Scientist: The target is a TPR-like protein from Gloeophyllaceae, possibly a single domain of it: MSKAETGEAERIERERKTGLAAYKNKDFKAAIRHLEKARKVSPDDISILVALGGAYLHIKDYQKSVDACEKVVRLCEGRPEGNTPAAEALATLSHAYFKLGDAPRALKCYRRSLAKYHGDIFSKLDKSKLPSKS

The starting binder is a nanobody, numbered sequentially along its chain: DVQLQESGGGLVQAGGSLRLSCAASGSISSFPLVGWWRQAPGKEREFVARIIFLEEITLADSVKGRFTISIDSAENTLALQMNRLKPEDTAVYYCFAQDFEEYWGQGTQVTVSS

Predicted complex (target, then binder):
Amino acid sequence: MSKAETGEAERIERERKTGLAAYKNKDFKAAIRHLEKARKVSPDDISILVALGGAYLHIKDYQKSVDACEKVVRLCEGRPEGNTPAAEALATLSHAYFKLGDAPRALKCYRRSLAKYHGDIFSKLDKSKLPSKS
Amino acid sequence: DVQLQESGGGLVQAGGSLRLSCAASGSISSFPLVGWWRQAPGKEREFVARIIFLEEITLADSVKGRFTISIDSAENTLALQMNRLKPEDTAVYYCFAQDFEEYWGQGTQVTVSS
Repeated sequence: MSKAETGEAERIERERKTGLAAYKNKDFKAAIRHLEKARKVSPDDISILVALGGAYLHIKDYQKSVDACEKVVRLCEGRPEGNTPAAEALATLSHAYFKLGDAPRALKCYRRSLAKYHGDIFSKLDKSKLPSKS
Repeated sequence: DVQLQESGGGLVQAGGSLRLSCAASGSISSFPLVGWWRQAPGKEREFVARIIFLEEITLADSVKGRFTISIDSAENTLALQMNRLKPEDTAVYYCFAQDFEEYWGQGTQVTVSS
């Protein structure tokens, strides 16, 4: 590995780490900036794509959220270790498709996510606190 | 921030009907999940009905065949039609909506006299 290739790999890993940390801290625009740079070199990195899908959803770029998450689902197909990231991507897809006006596809993605994962994204509603009486 | 407001509650004799409405400050159709919950005195809050992604309706077993949930796009309201009411349906009824955040109405009282 040349010295230039080692330096580039280190730079990309820094971009990936910075972007994932920004995503965790809910700085979605910063996450997108860093993760898109890392994605240019690692276009099939599932962690990058899942985080980009979530980040785009939060900034209401629903089509870019769909594009990233559909790629996660495709890359995870037929792989046992891919079930968790596929379920996460399908949950994000359900919201993104719904916001794009495709309610039938949103429901289909939601059902596919449940089939790969035991948690219902809405199951926590049972424990929500009620507001004070008016 | 989204605000939800219920209306249509009141006193009704057993066997009667009521229609609850929930108005939203934003578009009610924009929420992935909308629904109704209720709380009777001295009891825990219980699920009544929901619509997921404008497509899938789920009703609690205790109200199936008697209650209908719907969205009125023209009025921008979530509705709960309650037929063949029983005293055990007496409760405060809460409108609920969710996307990333959970939003609750302040509730409307339904009282069913025997």

Where does it sit?

Colleague: On a mostly helical site, where target Phe98, Leu107, Tyr110, Phe122 and Leu125 offer hydrophobic surface alongside His95, Lys99 and Arg111. The structures and binding changes all come from computation, not measurement.

Scientist: Is the proline 32 to tryptophan variant worse at binding than the starting nanobody?

Colleague: No, they're predicted to be comparable. In CDR1, Pro32 rests against target Phe98. Tryptophan also reaches His95 and Lys99, but the pose shifts and the extra contact brings no advantage. Proline stays.

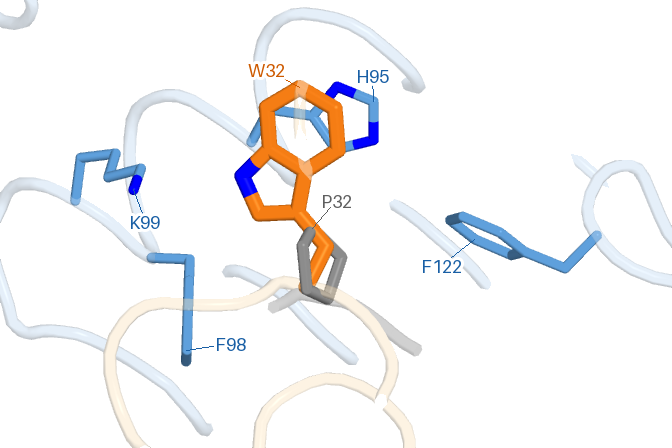
Proline 32 to tryptophan, with the old side chain gray, the new one orange, and target His95, Phe98 and Lys99 blue. Only one of the repeated predictions is pictured each time, with dashes for its possible hydrogen bonds; the text follows the consensus of the predictions, so the two can differ.

Scientist: Does serine 30 to alanine, with glutamate 55 to aspartate, make a stronger binder?

Colleague: No, it's predicted to be weaker. Position 30 keeps its backbone hydrogen bond to target Lys99, while the shorter aspartate in CDR2 holds target Leu107 but loses Ala103 and Pro104. Reduced reach may matter, though either substitution could be responsible.

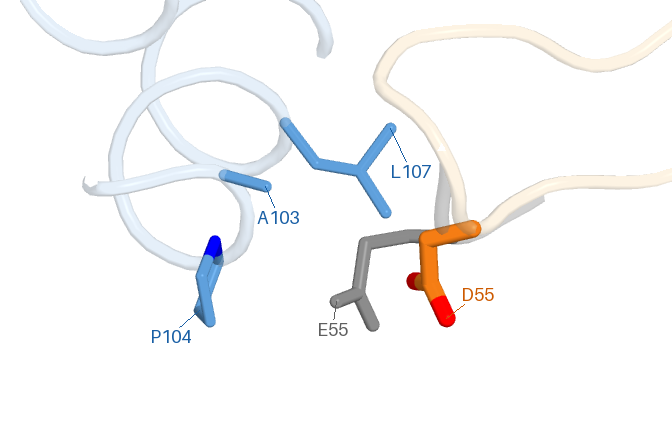
Glutamate 55 to aspartate beside target Ala103, Pro104 and Leu107.

Scientist: Take phenylalanine 53 to methionine with leucine 54 to tryptophan: better, worse or equivalent?

Colleague: Worse, as modelled. In CDR2, Phe53 nestles among target Ser94, Phe98, Ala106, Leu107, Tyr110 and Phe122, and methionine loses the last two. Tryptophan keeps leucine's contact with target Phe98 and adds Ala103. Lost aromatic packing is a plausible cause, but it isn't isolated.

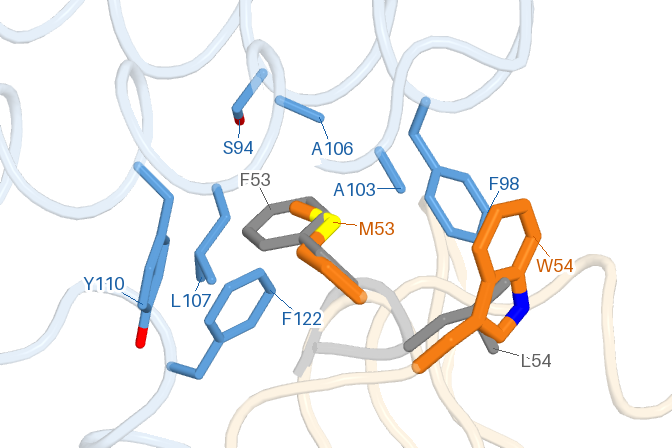
Phenylalanine 53 to methionine and leucine 54 to tryptophan among target Phe98, Tyr110 and Phe122.

Scientist: Which binds more strongly, isoleucine 52 to threonine or the starting design?

Colleague: The starting design, by a large predicted margin. Its Ile52 lies against target Tyr110 and Phe122, whereas the variant cannot be placed reliably. A smaller, polar side chain probably suits those rings poorly.

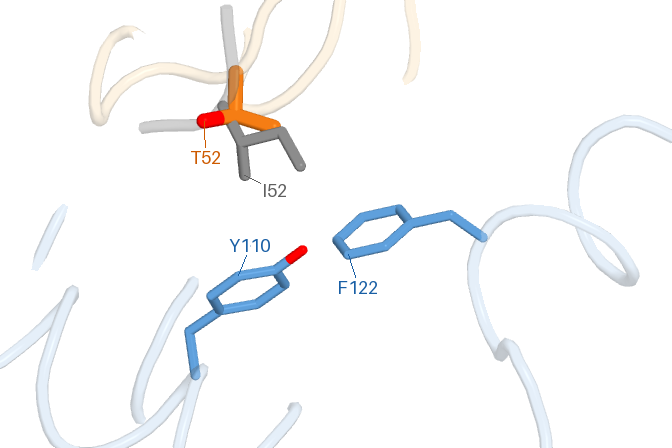
Isoleucine 52 to threonine near target Tyr110 and Phe122.

Scientist: Does isoleucine 52 to leucine, with glutamine 98 to lysine, improve binding, or is it a liability?

Colleague: Neither; it's predicted to be neutral, so neither substitution is kept. Leucine retains target Tyr110 and trades Phe122 for Leu107. In CDR3, lysine gives up glutamine's contacts with target Phe122 and Leu125. Binder Pro32 and Phe100 now touch target His95, perhaps compensating.

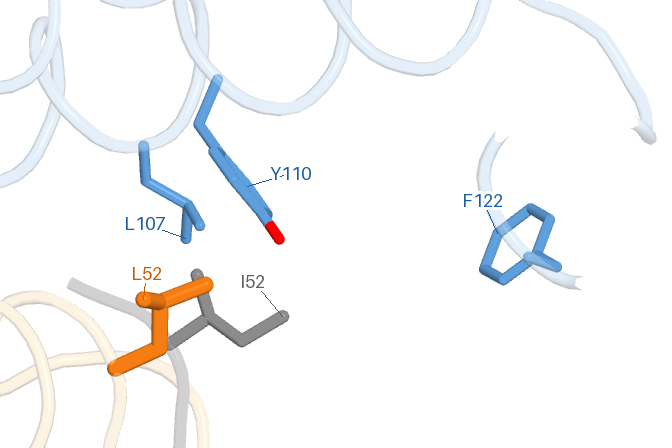
Isoleucine 52 to leucine with target Leu107, Tyr110 and Phe122.

Scientist: Is the phenylalanine 100 to leucine variant worse at binding?

Colleague: No, it's predicted to be better, and becomes the working design. This CDR3 position keeps target His58 and loses Leu57, while binder Pro32 gains target His95. Those contacts don't clearly explain the improvement.

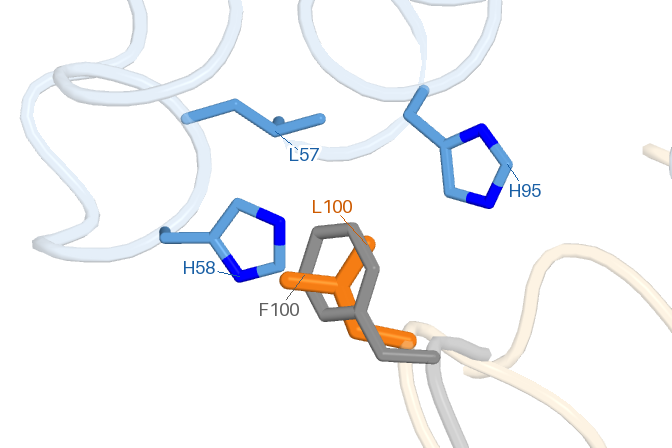
Phenylalanine 100 to leucine beside target Leu57, His58 and His95.

Scientist: Is glutamate 56 to isoleucine a stronger binder than that working design?

Colleague: No, weaker in the model. In CDR2, Glu56 touches target Leu107 and forms a salt bridge with Arg111. Isoleucine exchanges the bridge for packing against target Tyr110, apparently a poor trade here.

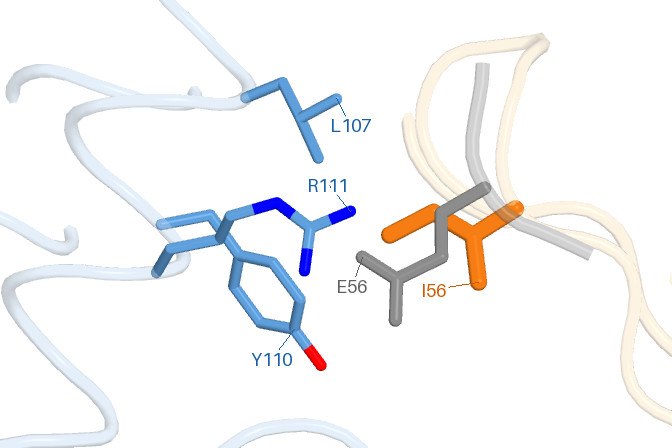
Glutamate 56 to isoleucine near target Leu107, Tyr110 and Arg111.

Scientist: How about phenylalanine 53 to asparagine: better, worse or equivalent?

Colleague: Far worse, by prediction, with no dependable pose. A small polar amide presumably cannot replace the ring in the hydrophobic hollow between target Phe98, Leu107, Tyr110 and Phe122.

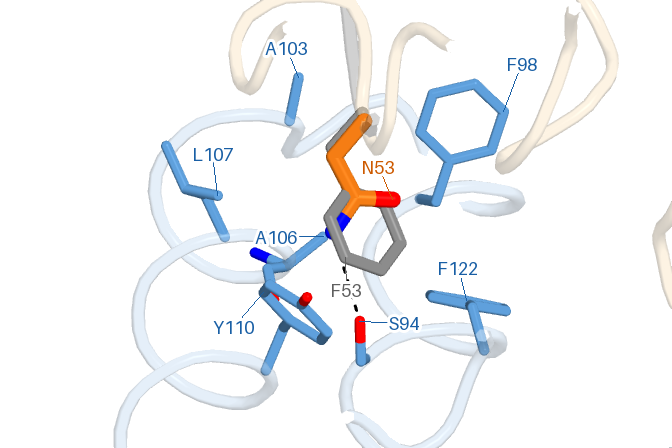
Phenylalanine 53 to asparagine among target Phe98, Leu107, Tyr110 and Phe122.

Scientist: Rank serine 30 to lysine against the working design.

Colleague: The working design is expected to bind more strongly. The backbone hydrogen bond to target Lys99 survives, but binder Glu102 loses target Leu125. Nothing in position 30's own contacts explains the drop.

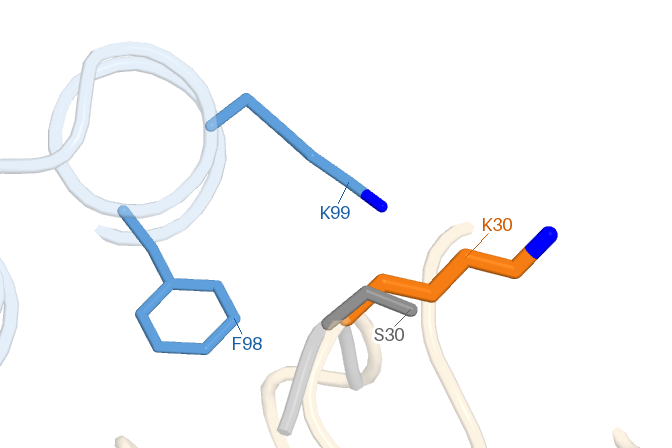
Serine 30 to lysine beside target Phe98 and Lys99.

Scientist: Does serine 30 to glycine, with glutamine 98 to tryptophan, help or hurt?

Colleague: It improves predicted binding, and both substitutions join the working design. Glycine preserves the backbone bond. Where glutamine touches only target Phe122 in this background, tryptophan spans His95, Phe122 and Leu125. The binder's framework Arg45 also gains hydrogen bonds to the backbone of target Ser128 and Lys129. The broad ring looks useful, but glycine may contribute too.

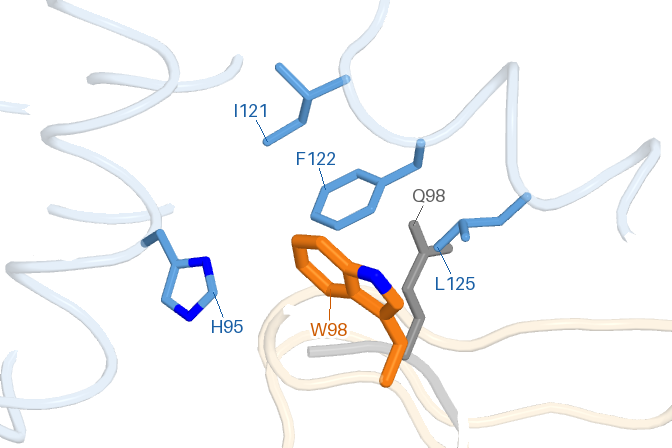
Glutamine 98 to tryptophan with target His95, Phe122 and Leu125.

Scientist: Is proline 32 to isoleucine worse than this working design?

Colleague: Yes, predicted binding is far worse. Isoleucine keeps target His95 and Phe98 and even adds Phe122, while binder Arg45 loses its packing against target Ser128. Proline's rigid ring may shape CDR1 in a way that extra contact cannot replace.

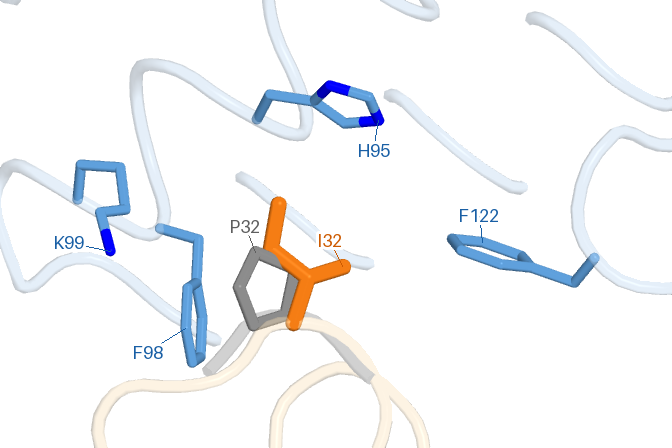
Proline 32 to isoleucine near target His95, Phe98 and Phe122.

Scientist: In the present background, does glutamate 56 to isoleucine make a stronger binder?

Colleague: Yes, it's modelled as stronger, and it's kept. Again the salt bridge to target Arg111 gives way to Tyr110 packing, with Leu107 retained, and binder Phe53 loses target Ala106. Why the reversal? Binder Ile52 lets go of target Tyr110 when Gly30 and Trp98 arrive, so covering that ring may now be worth more.

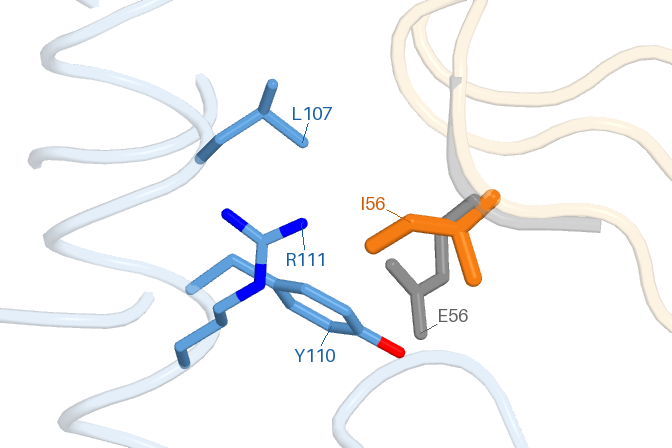
Glutamate 56 to isoleucine beside target Leu107, Tyr110 and Arg111.

Scientist: Evaluate proline 32 to glutamine: better, worse or equivalent?

Colleague: A far worse binder, by prediction. Glutamine keeps proline's partners, hydrogen-bonds to target His95 and reaches Phe122. However, binder Glu55 loses target Leu107, and binder Glu102 loses its hydrogen bond to target Ser128. Replacing proline may unsettle the wider fit.

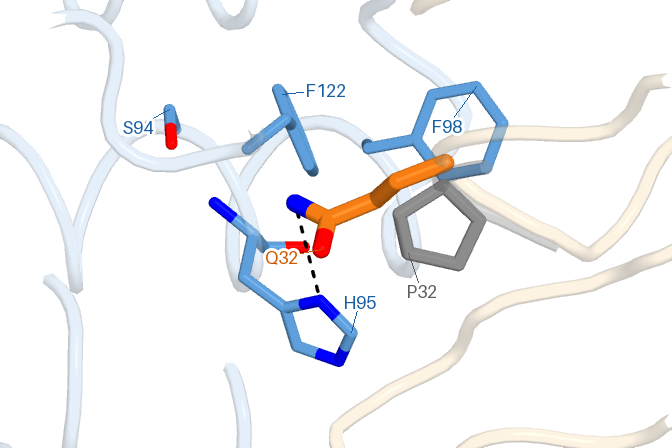
Proline 32 to glutamine with target His95, Phe98 and Phe122.

Scientist: Which binds more strongly, the working design or a variant combining isoleucine 56 to tyrosine and leucine 100 to phenylalanine?

Colleague: The working design, as computed. Tyrosine adds target Arg111 to Leu107 and Tyr110, and phenylalanine touches target Leu57, His58 and His95, as leucine now does. Binder Phe53 trades target Leu107 for His95 and Ala106. Undoing the earlier gain at position 100 could account for the decline, so tyrosine's effect is unclear.

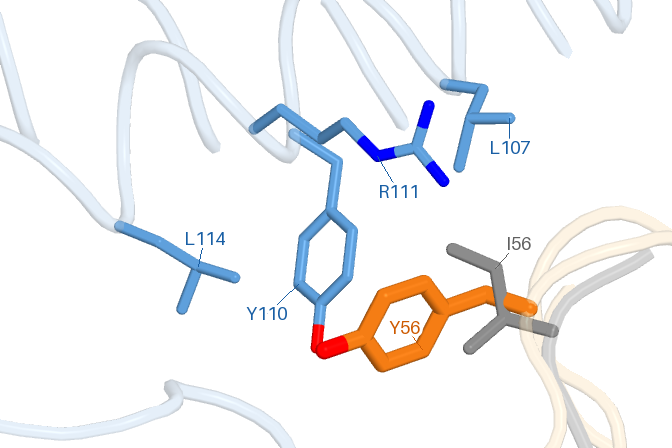
Isoleucine 56 to tyrosine near target Leu107, Tyr110 and Arg111.

Scientist: Is tryptophan 98 to lysine an improvement or a liability?

Colleague: A large predicted liability. Tryptophan covers target His95, Phe122 and Leu125, whereas lysine only grazes Ile121 and Lys124. Framework Trp37 and Arg45 also lose contacts with the target. This suggests the ring both packs locally and helps seat the framework.

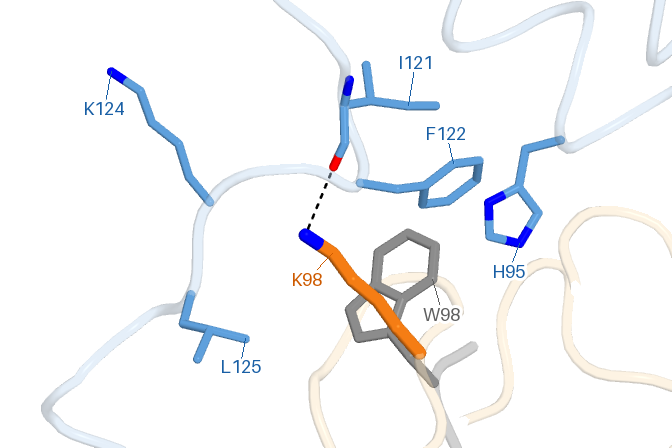
Tryptophan 98 to lysine among target His95, Ile121, Phe122, Lys124 and Leu125.

Scientist: Is the aspartate 99 to glutamate variant worse at binding?

Colleague: Yes, it's predicted to be worse. Either acid at this CDR3 position forms a salt bridge with target Lys99, but only aspartate hydrogen-bonds to His95. The longer side chain probably spoils that geometry.

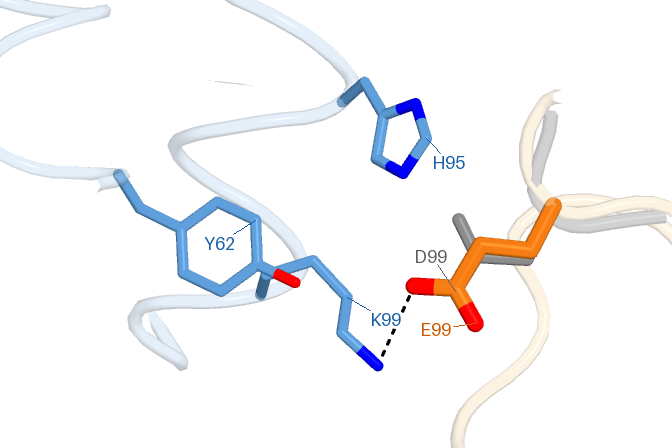
Aspartate 99 to glutamate beside target His95 and Lys99.

Scientist: Does glycine 30 to lysine make a stronger binder?

Colleague: No, they're modelled as equivalent, and glycine stays. The bond to target Lys99 uses the backbone, so either residue supplies it. The contacts leave unclear why lysine costs something against serine earlier but nothing here.

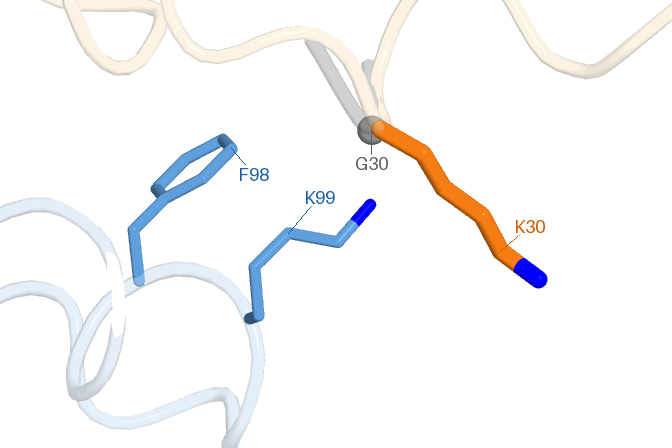
Glycine 30 to lysine near target Phe98 and Lys99.

Scientist: And phenylalanine 53 to serine: better, worse or equivalent?

Colleague: Far worse in predicted binding, and no reliable pose emerges. Serine is probably too small and polar to bridge target Phe98, Leu107, Tyr110 and Phe122 as phenylalanine does.

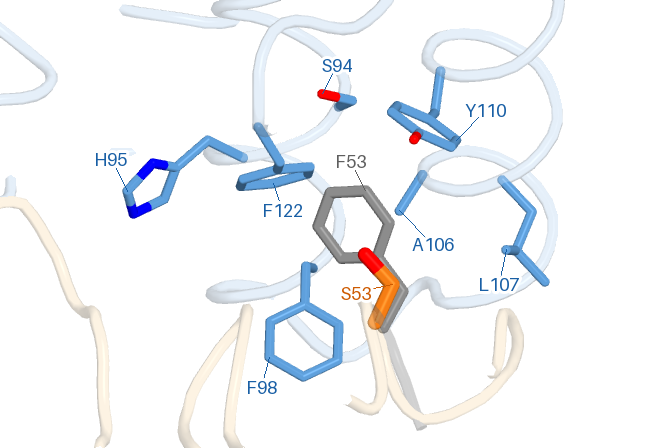
Phenylalanine 53 to serine, laid onto the working design's pose, with target Phe98, Leu107, Tyr110 and Phe122.

Scientist: Which design comes out best overall?

Colleague: The one carrying serine 30 to glycine, glutamate 56 to isoleucine, glutamine 98 to tryptophan and phenylalanine 100 to leucine. Its interface is confidently modelled, and its predicted binding is far better than the start's. Its sequence is: DVQLQESGGGLVQAGGSLRLSCAASGSISGFPLVGWWRQAPGKEREFVARIIFLEIITLADSVKGRFTISIDSAENTLALQMNRLKPEDTAVYYCFAWDLEEYWGQGTQVTVSS

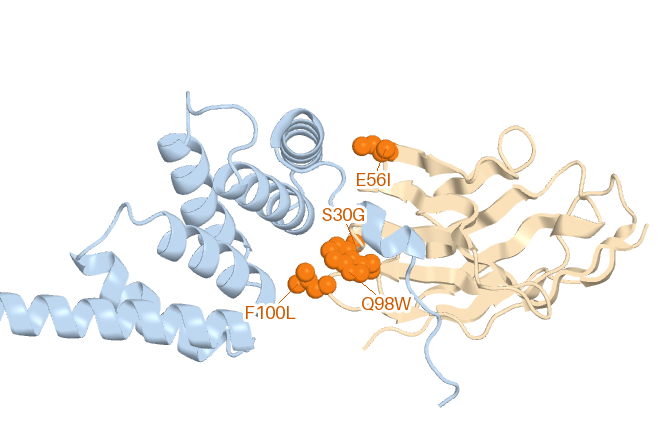
The whole final complex, with the target pale blue, the binder pale orange and side chains that differ from the start as orange spheres.

Scientist: So what does this target want from a binder?

Colleague: The predictions favor two aromatic anchors: Phe53 among target Phe98, Leu107, Tyr110 and Phe122, and Trp98 across target His95, Phe122 and Leu125. Around them, the binder does best with an aliphatic residue at 52, proline at 32, leucine at 100 and a short acid at 99 for target His95 and Lys99. Isoleucine at 56 is favored only once Gly30 and Trp98 are present. Position 30 bonds through its backbone, while framework Arg45 and Trp104 hold the target loop around Leu130.

The predictions argue against small polar residues at binder positions 52 and 53, isoleucine or glutamine at 32, lysine in place of Trp98, and a longer acid at 99. Extra contacts alone don't ensure a better prediction, and a substitution's value can change with the rest of the binder.